# Side-chain swaps in a minibinder modelled against LSm5

The starting design was a 69-residue minibinder modelled along a strand edge of its target, the eukaryotic U6 snRNA-associated Sm-like protein LSm5.

Target sequence: MSTTNPSQLLPLELVDKCIGSRIHIVMKNDKEIVGTLLGFDDFVNMVLEDVTEFETTTEGRRITKLDQILLNGNNITMLIPGGEGPEV

Starting design: PRLINVYYIEANGVPRLFLEYDESIDPDKFPFIMGDLSESEERIRRLLKKYYKDEELVEEIIEVFKEFR

This is the structural model for those sequences.
């Protein structure tokens, strides 16, 4: 039986699989965020925990640890789910 | 890895593509990528090369982004 359903796997279902897992996020300002995805909404706003933020500056690599953050989806350039992130 | 689905979402004026693959591109990653279509191809390519070592795959992803522009 051939199905004619369009792709019913909404992209949010892909993101849903990542809840509880580490994801990489690249922001518009070139900061990189690695954290455990706690939740998200239809606008791809995301709540992460155990967050490590990476920023390359003229003084070298800057690493910031945060407990929990809310990311506005408008500021996300790229989402790369999985992985451990850069080593410290 | 084989591209099996491409999704387009626009939310809050940000056009995004989700590219779903049938298996993980790298062992530590889930089999999908999301990118902002409003970003330059050069920036997307540079970012992809940072995380994916397969240059042919990176170029495939760029071509998909170009198809939706």
């Amino acid at each position: 039986m051939s199905t004619t359903n369009p792709s019913q796997l909404l992209p949010l279902e892909l993101v849903d699989k990542c809840i509880g897992s580490r994801i990489h996020i690249v922001m518009k300002n070139d900061k990189e965020i690695v954290g455990t995805l706690l939740g998200f909404d239809d606008f791809v706003n995301m709540v992460l925990e155990d967050v490590t933020e990476f920023e390359t500056t003229t003084e070298g690599r800057r690493i910031t640890k945060l407990d929990q953050i809310l990311l506005n989806g408008n500021n996300i350039t790229m989402l790369i789910p999985g992985g451990e992130g850069p080593e410290v | 890895p084989r591209l099996i689905n491409v999704y387009y979402i626009e939310a809050n004026g940000v056009p995004r593509l989700f590219l779903e693959y049938d298996e993980s591109i790298d062992p530590d990653k889930f089999p999908f990528i999301m990118g902002d279509l409003s970003e330059s191809e050069e920036r997307i390519r540079r970012l992809l090369k940072k995380y994916y070592k397969d240059e042919e795959l990176v170029e495939e992803i760029i071509e998909v982004f170009k198809e939706f522009r």

The binder's third strand paired through Met34 and Asp36 with the backbone of target Leu79 and Thr77. On one side, binder Tyr7, Phe18 and Phe32 covered the target helix bearing Pro11, Leu14 and Val15. On the other, the binder's first helix lay across target Val26, Met78 and Ile80.

However plausible, all structures and binding effects here were computed rather than measured. Each candidate was made from, and compared with, the best design so far, called the reference. Residues belong to the binder unless assigned to the target.

## 1. p.Phe18Tyr and p.Ser38Thr

Phe18, in the second strand, rested against target Pro11, Leu14 and Val15, while loop residue Ser38 grazed target Lys28. The predicted effect was neutral, and neither swap was kept. Tyr18 retained only target Pro11 and Thr38 remained marginal, so the reduced packing was apparently tolerated.

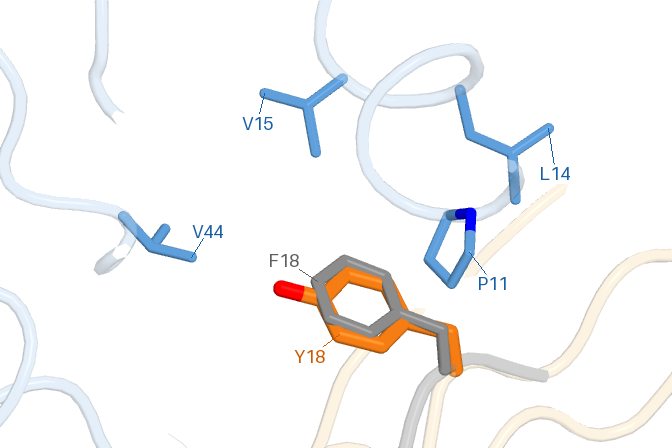
p.Phe18Tyr, with the old side chain gray, the new one orange, and target Pro11, Leu14, Val15 and Val44 blue. Here and below, any dashes link polar atoms that lie close in one sampled model; a bond that most other predictions lack is treated as absent in the text.

## 2. p.Arg16Tyr, p.Glu39Ser and p.Leu47Met

Arg16 touched target Val44 and hydrogen-bonded to the target Gly73 backbone. Glu39 engaged target Lys28 and Thr77, and Leu47 covered target Val26 and Met78. Predicted binding hardly changed, and the reference stood. Tyr16 added a bond to the target Ile76 backbone, Met47 also reached target Glu32, and Ser39 gave up a salt bridge; gains and losses may have cancelled.

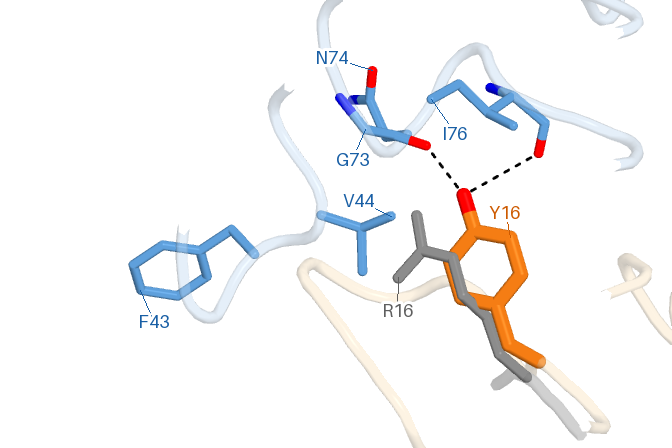
p.Arg16Tyr beside target Val44, Gly73 and Ile76.

## 3. p.Ile33Val

Ile33, in the third strand, only brushed target Met78 and Leu79. The candidate was an equivalent predicted binder and was set aside. Valine was just as peripheral, suggesting that the missing methyl group mattered little.

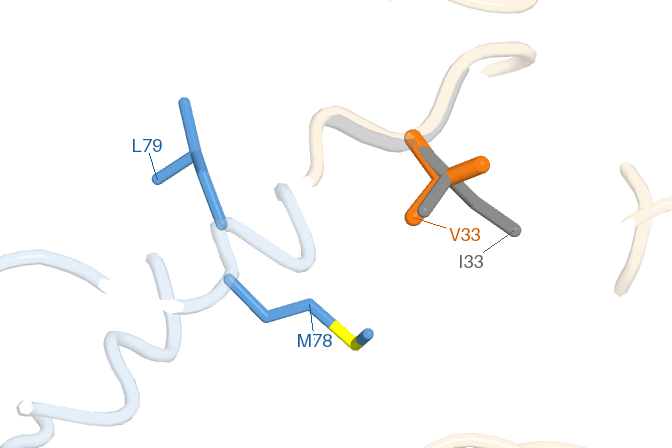
p.Ile33Val near target Met78 and Leu79.

## 4. p.Tyr51Ser

Tyr51, on the first helix, lay against target His24 and Ile80 and hydrogen-bonded to target Glu32. The swap was predicted to weaken binding greatly and was rejected. No reliable arrangement of the complex emerged. Serine was probably too short to replace either the ring's packing or its hydroxyl's reach.

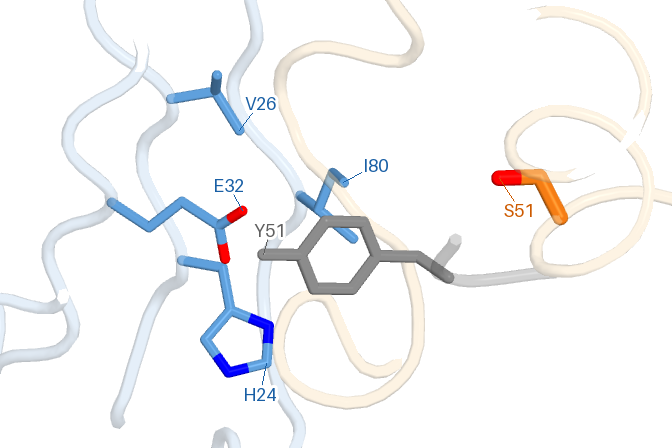
p.Tyr51Ser overlaid on the reference pose, with target His24, Glu32 and Ile80.

## 5. p.Ala11Arg and p.Asp36Asn

Ala11, in the first strand, touched target Phe43. Asp36 paired with target Thr77 and formed a salt bridge with target Lys28. This candidate was a better predicted binder and became the reference. Arg11 still met target Phe43, perhaps offering it more surface, while Asn36 kept the strand pairing without the salt bridge. Neither swap could be credited alone.

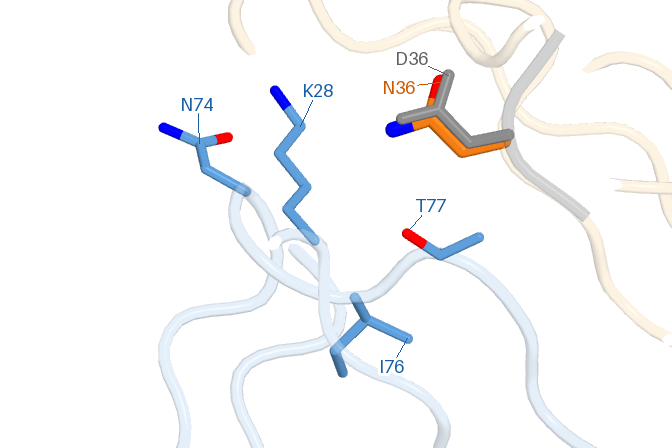
p.Asp36Asn with target Lys28, Asn74, Ile76 and Thr77.

## 6. p.Phe18Tyr and p.Leu48Phe

Phe18 contacted target Pro11 and Val15, and helix residue Leu48 leaned on target Met78. The predicted effect was strongly negative, and both swaps were dropped. Tyr18 kept only target Pro11. Phe48 still reached target Met78, but the binder shifted and lost hydrogen bonds to the backbone of target Phe43 and Pro81. Since Tyr18 had been tolerated earlier, the bulkier Phe48 was the likelier cause.

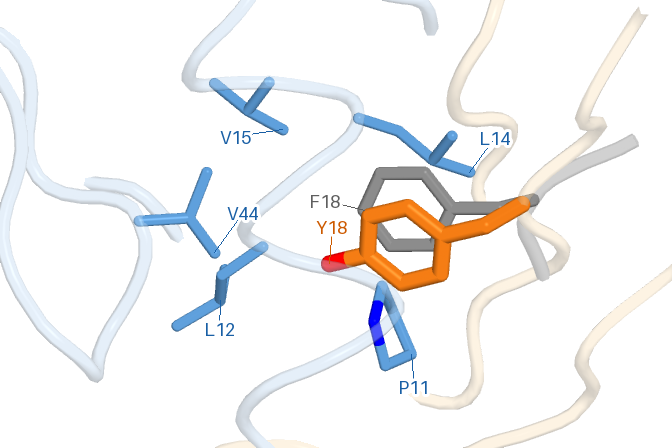
p.Phe18Tyr facing target Pro11, Leu14 and Val15.

## 7. p.Leu48Trp

Leu48, in contact with target Met78, was next swapped alone. The result was a far poorer predicted binder and was discarded. It could not be placed on the target with confidence, consistent with this helix position having too little room for aromatic rings.

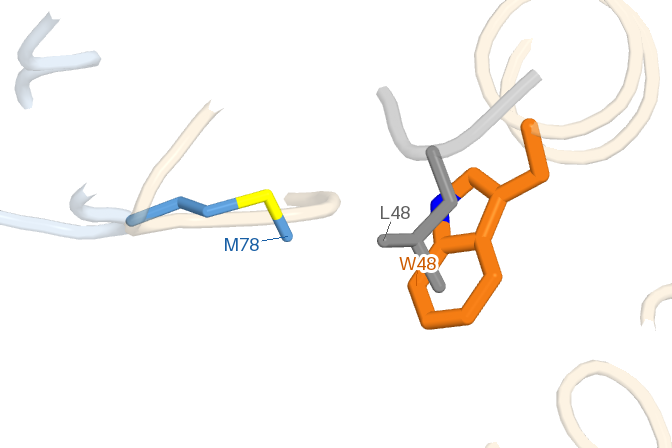
p.Leu48Trp superimposed on the reference pose, beside target Met78.

## 8. p.Gly35Val

Gly35, in the third strand, made scant contact with target Thr77 and Met78. The swap was predicted to strengthen binding and was carried forward. Val35 settled against target Met78, as did Ile33, and Asn36 gained a hydrogen bond to the target Ile76 backbone. Valine plausibly filled a gap while steadying the strand, a conformation that suits it better than glycine.

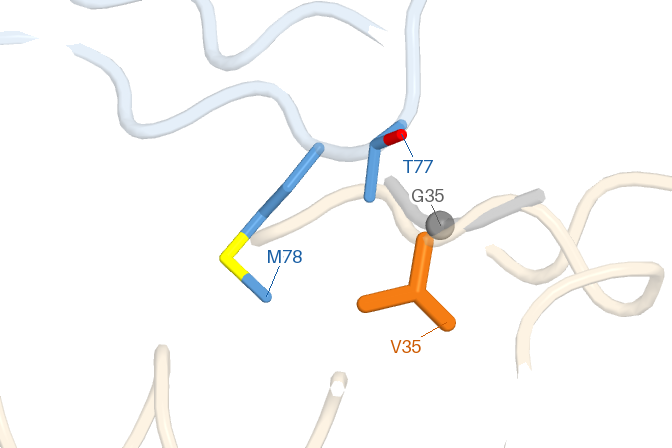
p.Gly35Val next to target Thr77 and Met78.

## 9. p.Val35Leu

The newly installed Val35 abutted target Met78. Lengthening it left predicted binding about the same, so valine stayed. Leu35 held that contact, and others appeared, including a salt bridge from Glu39 to target Lys28. Either aliphatic side chain seemed sufficient here.

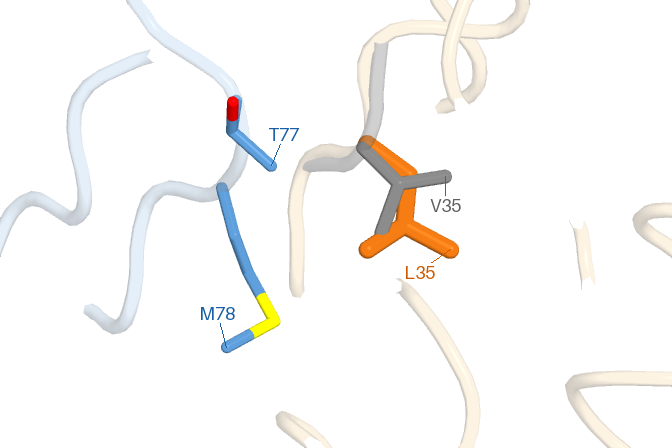
p.Val35Leu next to target Thr77 and Met78.

## 10. p.Leu19Phe

Leu19, in the second strand, had no persistent contact with the target. The predicted effect was positive, and the candidate became the reference. Phe19 made no steady contact either, so the interface did not explain the gain; better packing within the binder was one possibility.

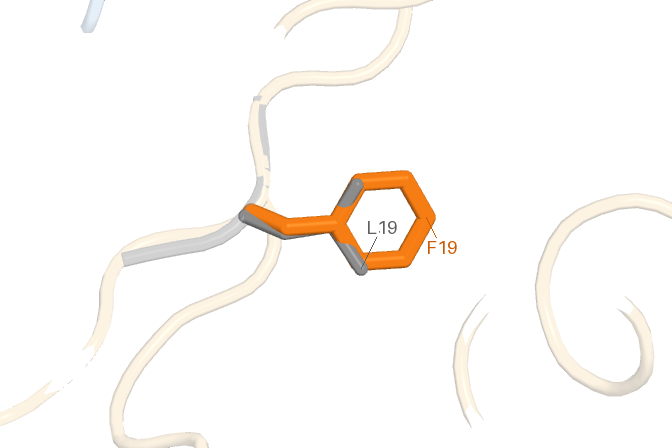
p.Leu19Phe, with no target residue near enough to draw.

## 11. p.Asn12Asp and p.Ile33Val

Loop residue Asn12 rested on target Phe43, and Ile33 skimmed target Met78 and Leu79. The pair was neutral for predicted binding and was not retained. Asp12 kept its partner, Val33 met target Met78, and Arg11 hydrogen-bonded to target Gln8, additions that seemed to count for little.

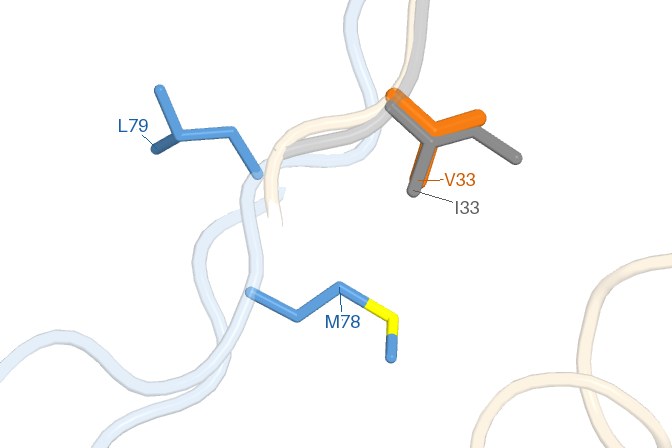
p.Ile33Val alongside target Met78 and Leu79.

## 12. p.Leu47Thr

Leu47 extended from the first helix onto target Val26 and Met78. Threonine was predicted to weaken binding sharply, and leucine stayed. Thr47 still touched both residues, although Arg43 lost its hydrogen bond to target Thr77. Methionine had been tolerated in candidate 2, so the position probably needed a long, nonpolar, helix-friendly side chain rather than a short, polar, β-branched one.

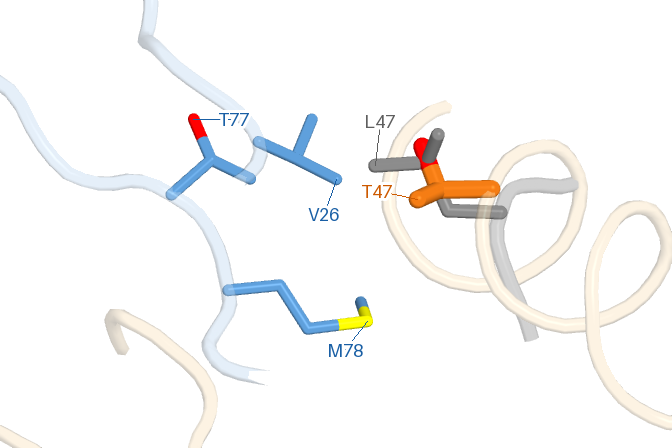
p.Leu47Thr with target Val26, Thr77 and Met78.

## 13. p.Phe18Tyr, p.Asp28Leu and p.Glu39Tyr

Phe18 touched target Pro11 and Val15, Asp28 lay near the like-charged target Glu84, and Glu39 hydrogen-bonded to target Thr77. The candidate was a much poorer predicted binder and was rejected. Tyr18 kept only target Pro11, Leu28 met target Glu84, and Tyr39 lay on target Lys28 and Thr77. Arg43 lost its bond to target Thr77 and Ile44 left target Met78, suggesting a disturbed helix, though no single swap could be blamed.

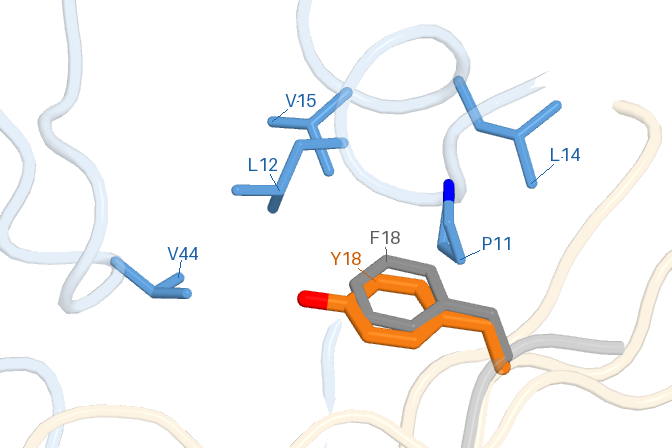
p.Phe18Tyr among target Pro11, Leu12, Leu14 and Val15.

## 14. p.Ile33Val

Ile33, still at the fringe of target Met78 and Leu79, was shortened in the current reference. Predicted binding was essentially unchanged, and isoleucine remained. Val33 made the same glancing contacts, again implying a minor role for the extra methyl group.

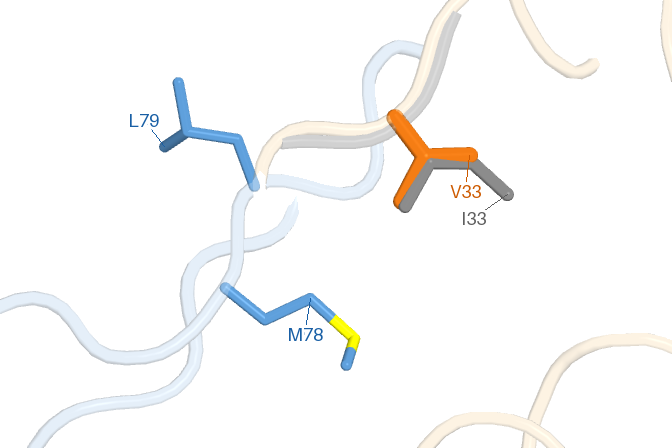
p.Ile33Val close to target Met78 and Leu79.

## 15. p.Ile9Phe, p.Asn12Asp and p.Phe30Gly

Ile9 touched target Pro11, and Asn12 touched target Phe43. Loop residue Phe30 covered target Cys18, Ser21, Pro81 and Gly82. Together the swaps were predicted to strengthen binding, and all were kept. Phe9 extended to target Leu12, Asp12 held its contact, and Gly30 retained only a backbone bond with target Pro81. Asp28 gained one with target Gly83. Broader helix coverage or a more pliable loop may have helped, but neither was tested alone.

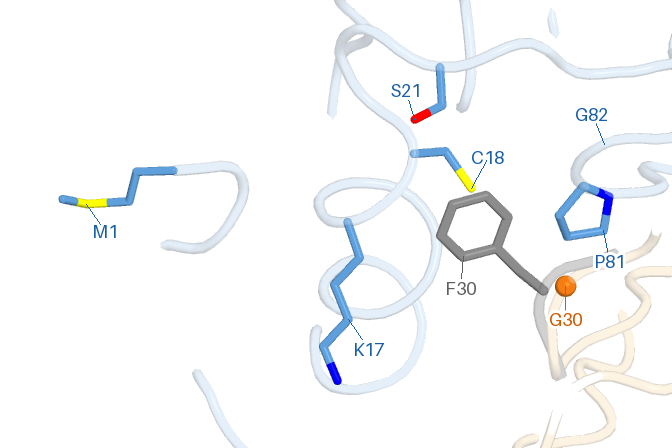
p.Phe30Gly with target Cys18, Ser21, Pro81 and Gly82.

## 16. p.Met34Lys and p.Tyr51Arg

Met34 nestled against target Met78 and Leu79, while Tyr51 contacted target His24, Glu32, Ile80 and Pro86. The predicted effect was large and negative, leaving the reference in place. No dependable pose was obtained. Placing charges on these largely nonpolar contacts was probably costly, though either swap could have been responsible.

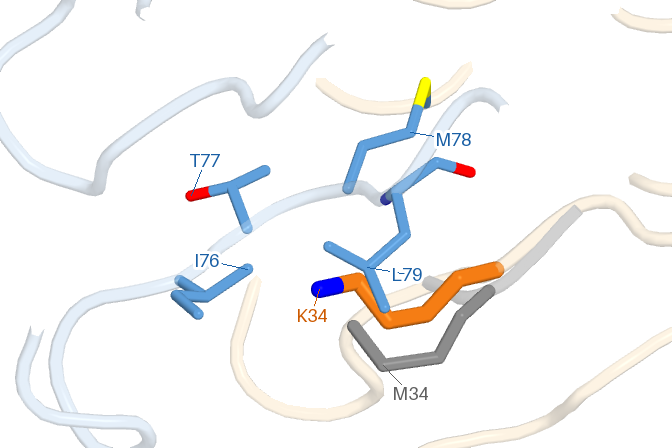
p.Met34Lys overlaid on the reference pose, with target Ile76, Thr77, Met78 and Leu79.

## 17. p.Asp12Lys, p.Lys29Arg and p.Tyr51Glu

Asp12 touched target Phe43, Lys29 touched target Ile80, and Tyr51 spanned target His24, Glu32, Ile80 and Pro86. This was a poorer predicted binder and was not adopted. Lys12 kept its contact, but Arg29 merely grazed target Pro81 and Gly82. Glu51 retained target Ile80 while bringing a negative charge near target Glu32. That repulsion and the missing ring likely contributed.

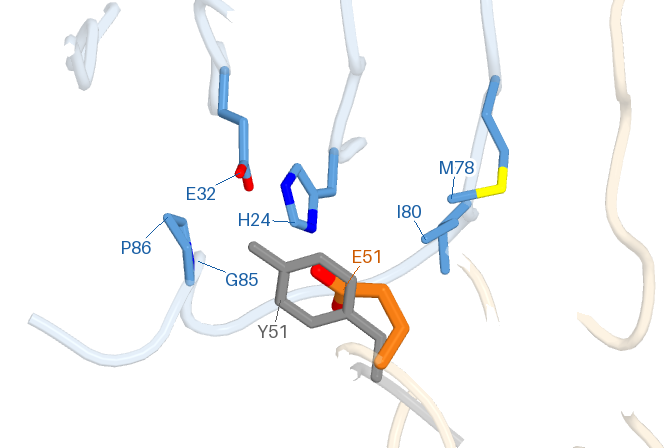
p.Tyr51Glu among target His24, Glu32, Ile80 and Pro86.

## 18. p.Arg16Ile and p.Tyr51Gln

Arg16 lay on target Val44 and hydrogen-bonded to the backbone of target Phe43 and Gly73. Tyr51 bonded to target Glu32 amid target His24, Ile80 and Pro86. The swaps were predicted to weaken binding substantially and were rejected. Ile16 scarcely reached target Val44, and Gln51 kept only target Ile80. Lost hydrogen bonds and packing at either site could account for this.

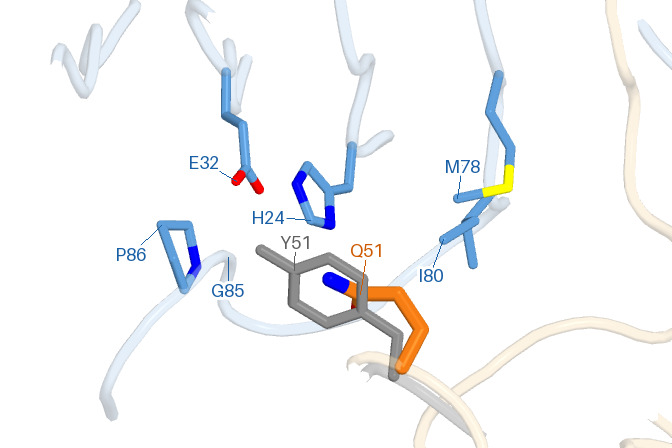
p.Tyr51Gln among target His24, Glu32, Ile80 and Pro86.

## The final design and what the target favored

Candidate 15 was the best overall and a far better predicted binder than the starting design. It carried p.Ile9Phe, p.Ala11Arg, p.Asn12Asp, p.Leu19Phe, p.Phe30Gly, p.Gly35Val and p.Asp36Asn.

Final design: PRLINVYYFERDGVPRLFFEYDESIDPDKGPFIMVNLSESEERIRRLLKKYYKDEELVEEIIEVFKEFR

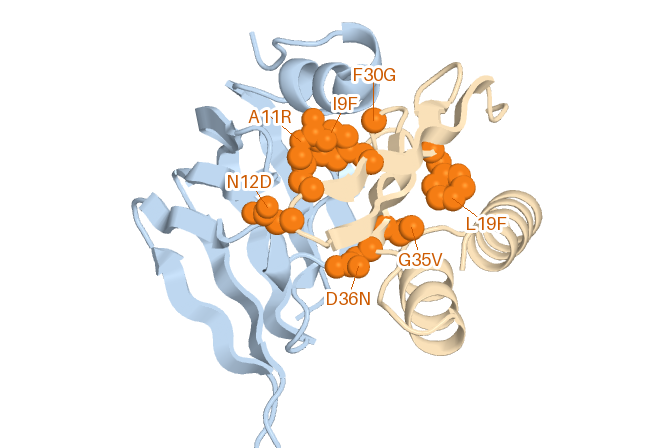
The final complex, with the target pale blue, the binder pale orange and side chains differing from the start as orange spheres.

The predictions favored a strand paired with target Thr77 and Leu79, carrying Met34 and, at position 35, valine or leucine against target Met78. The helix fared best with Leu48, leucine or methionine at 47, and Tyr51, which combined packing on target His24 and Ile80 with a hydrogen bond to target Glu32. Across the strand, aromatic residues at 7, 9, 18 and 32 covered the target's nonpolar helix, and position 16 appeared to suit a long hydrogen-bond donor.

Positions 12 and 33 tolerated conservative swaps, and neither the Phe30 ring nor the Asp36 salt bridge seemed essential. The predictions disfavored aromatic bulk at 48, threonine at 47 and every candidate lacking Tyr51. Less certainly, because they came with other swaps, they also disfavored lysine at 34 and isoleucine at 16.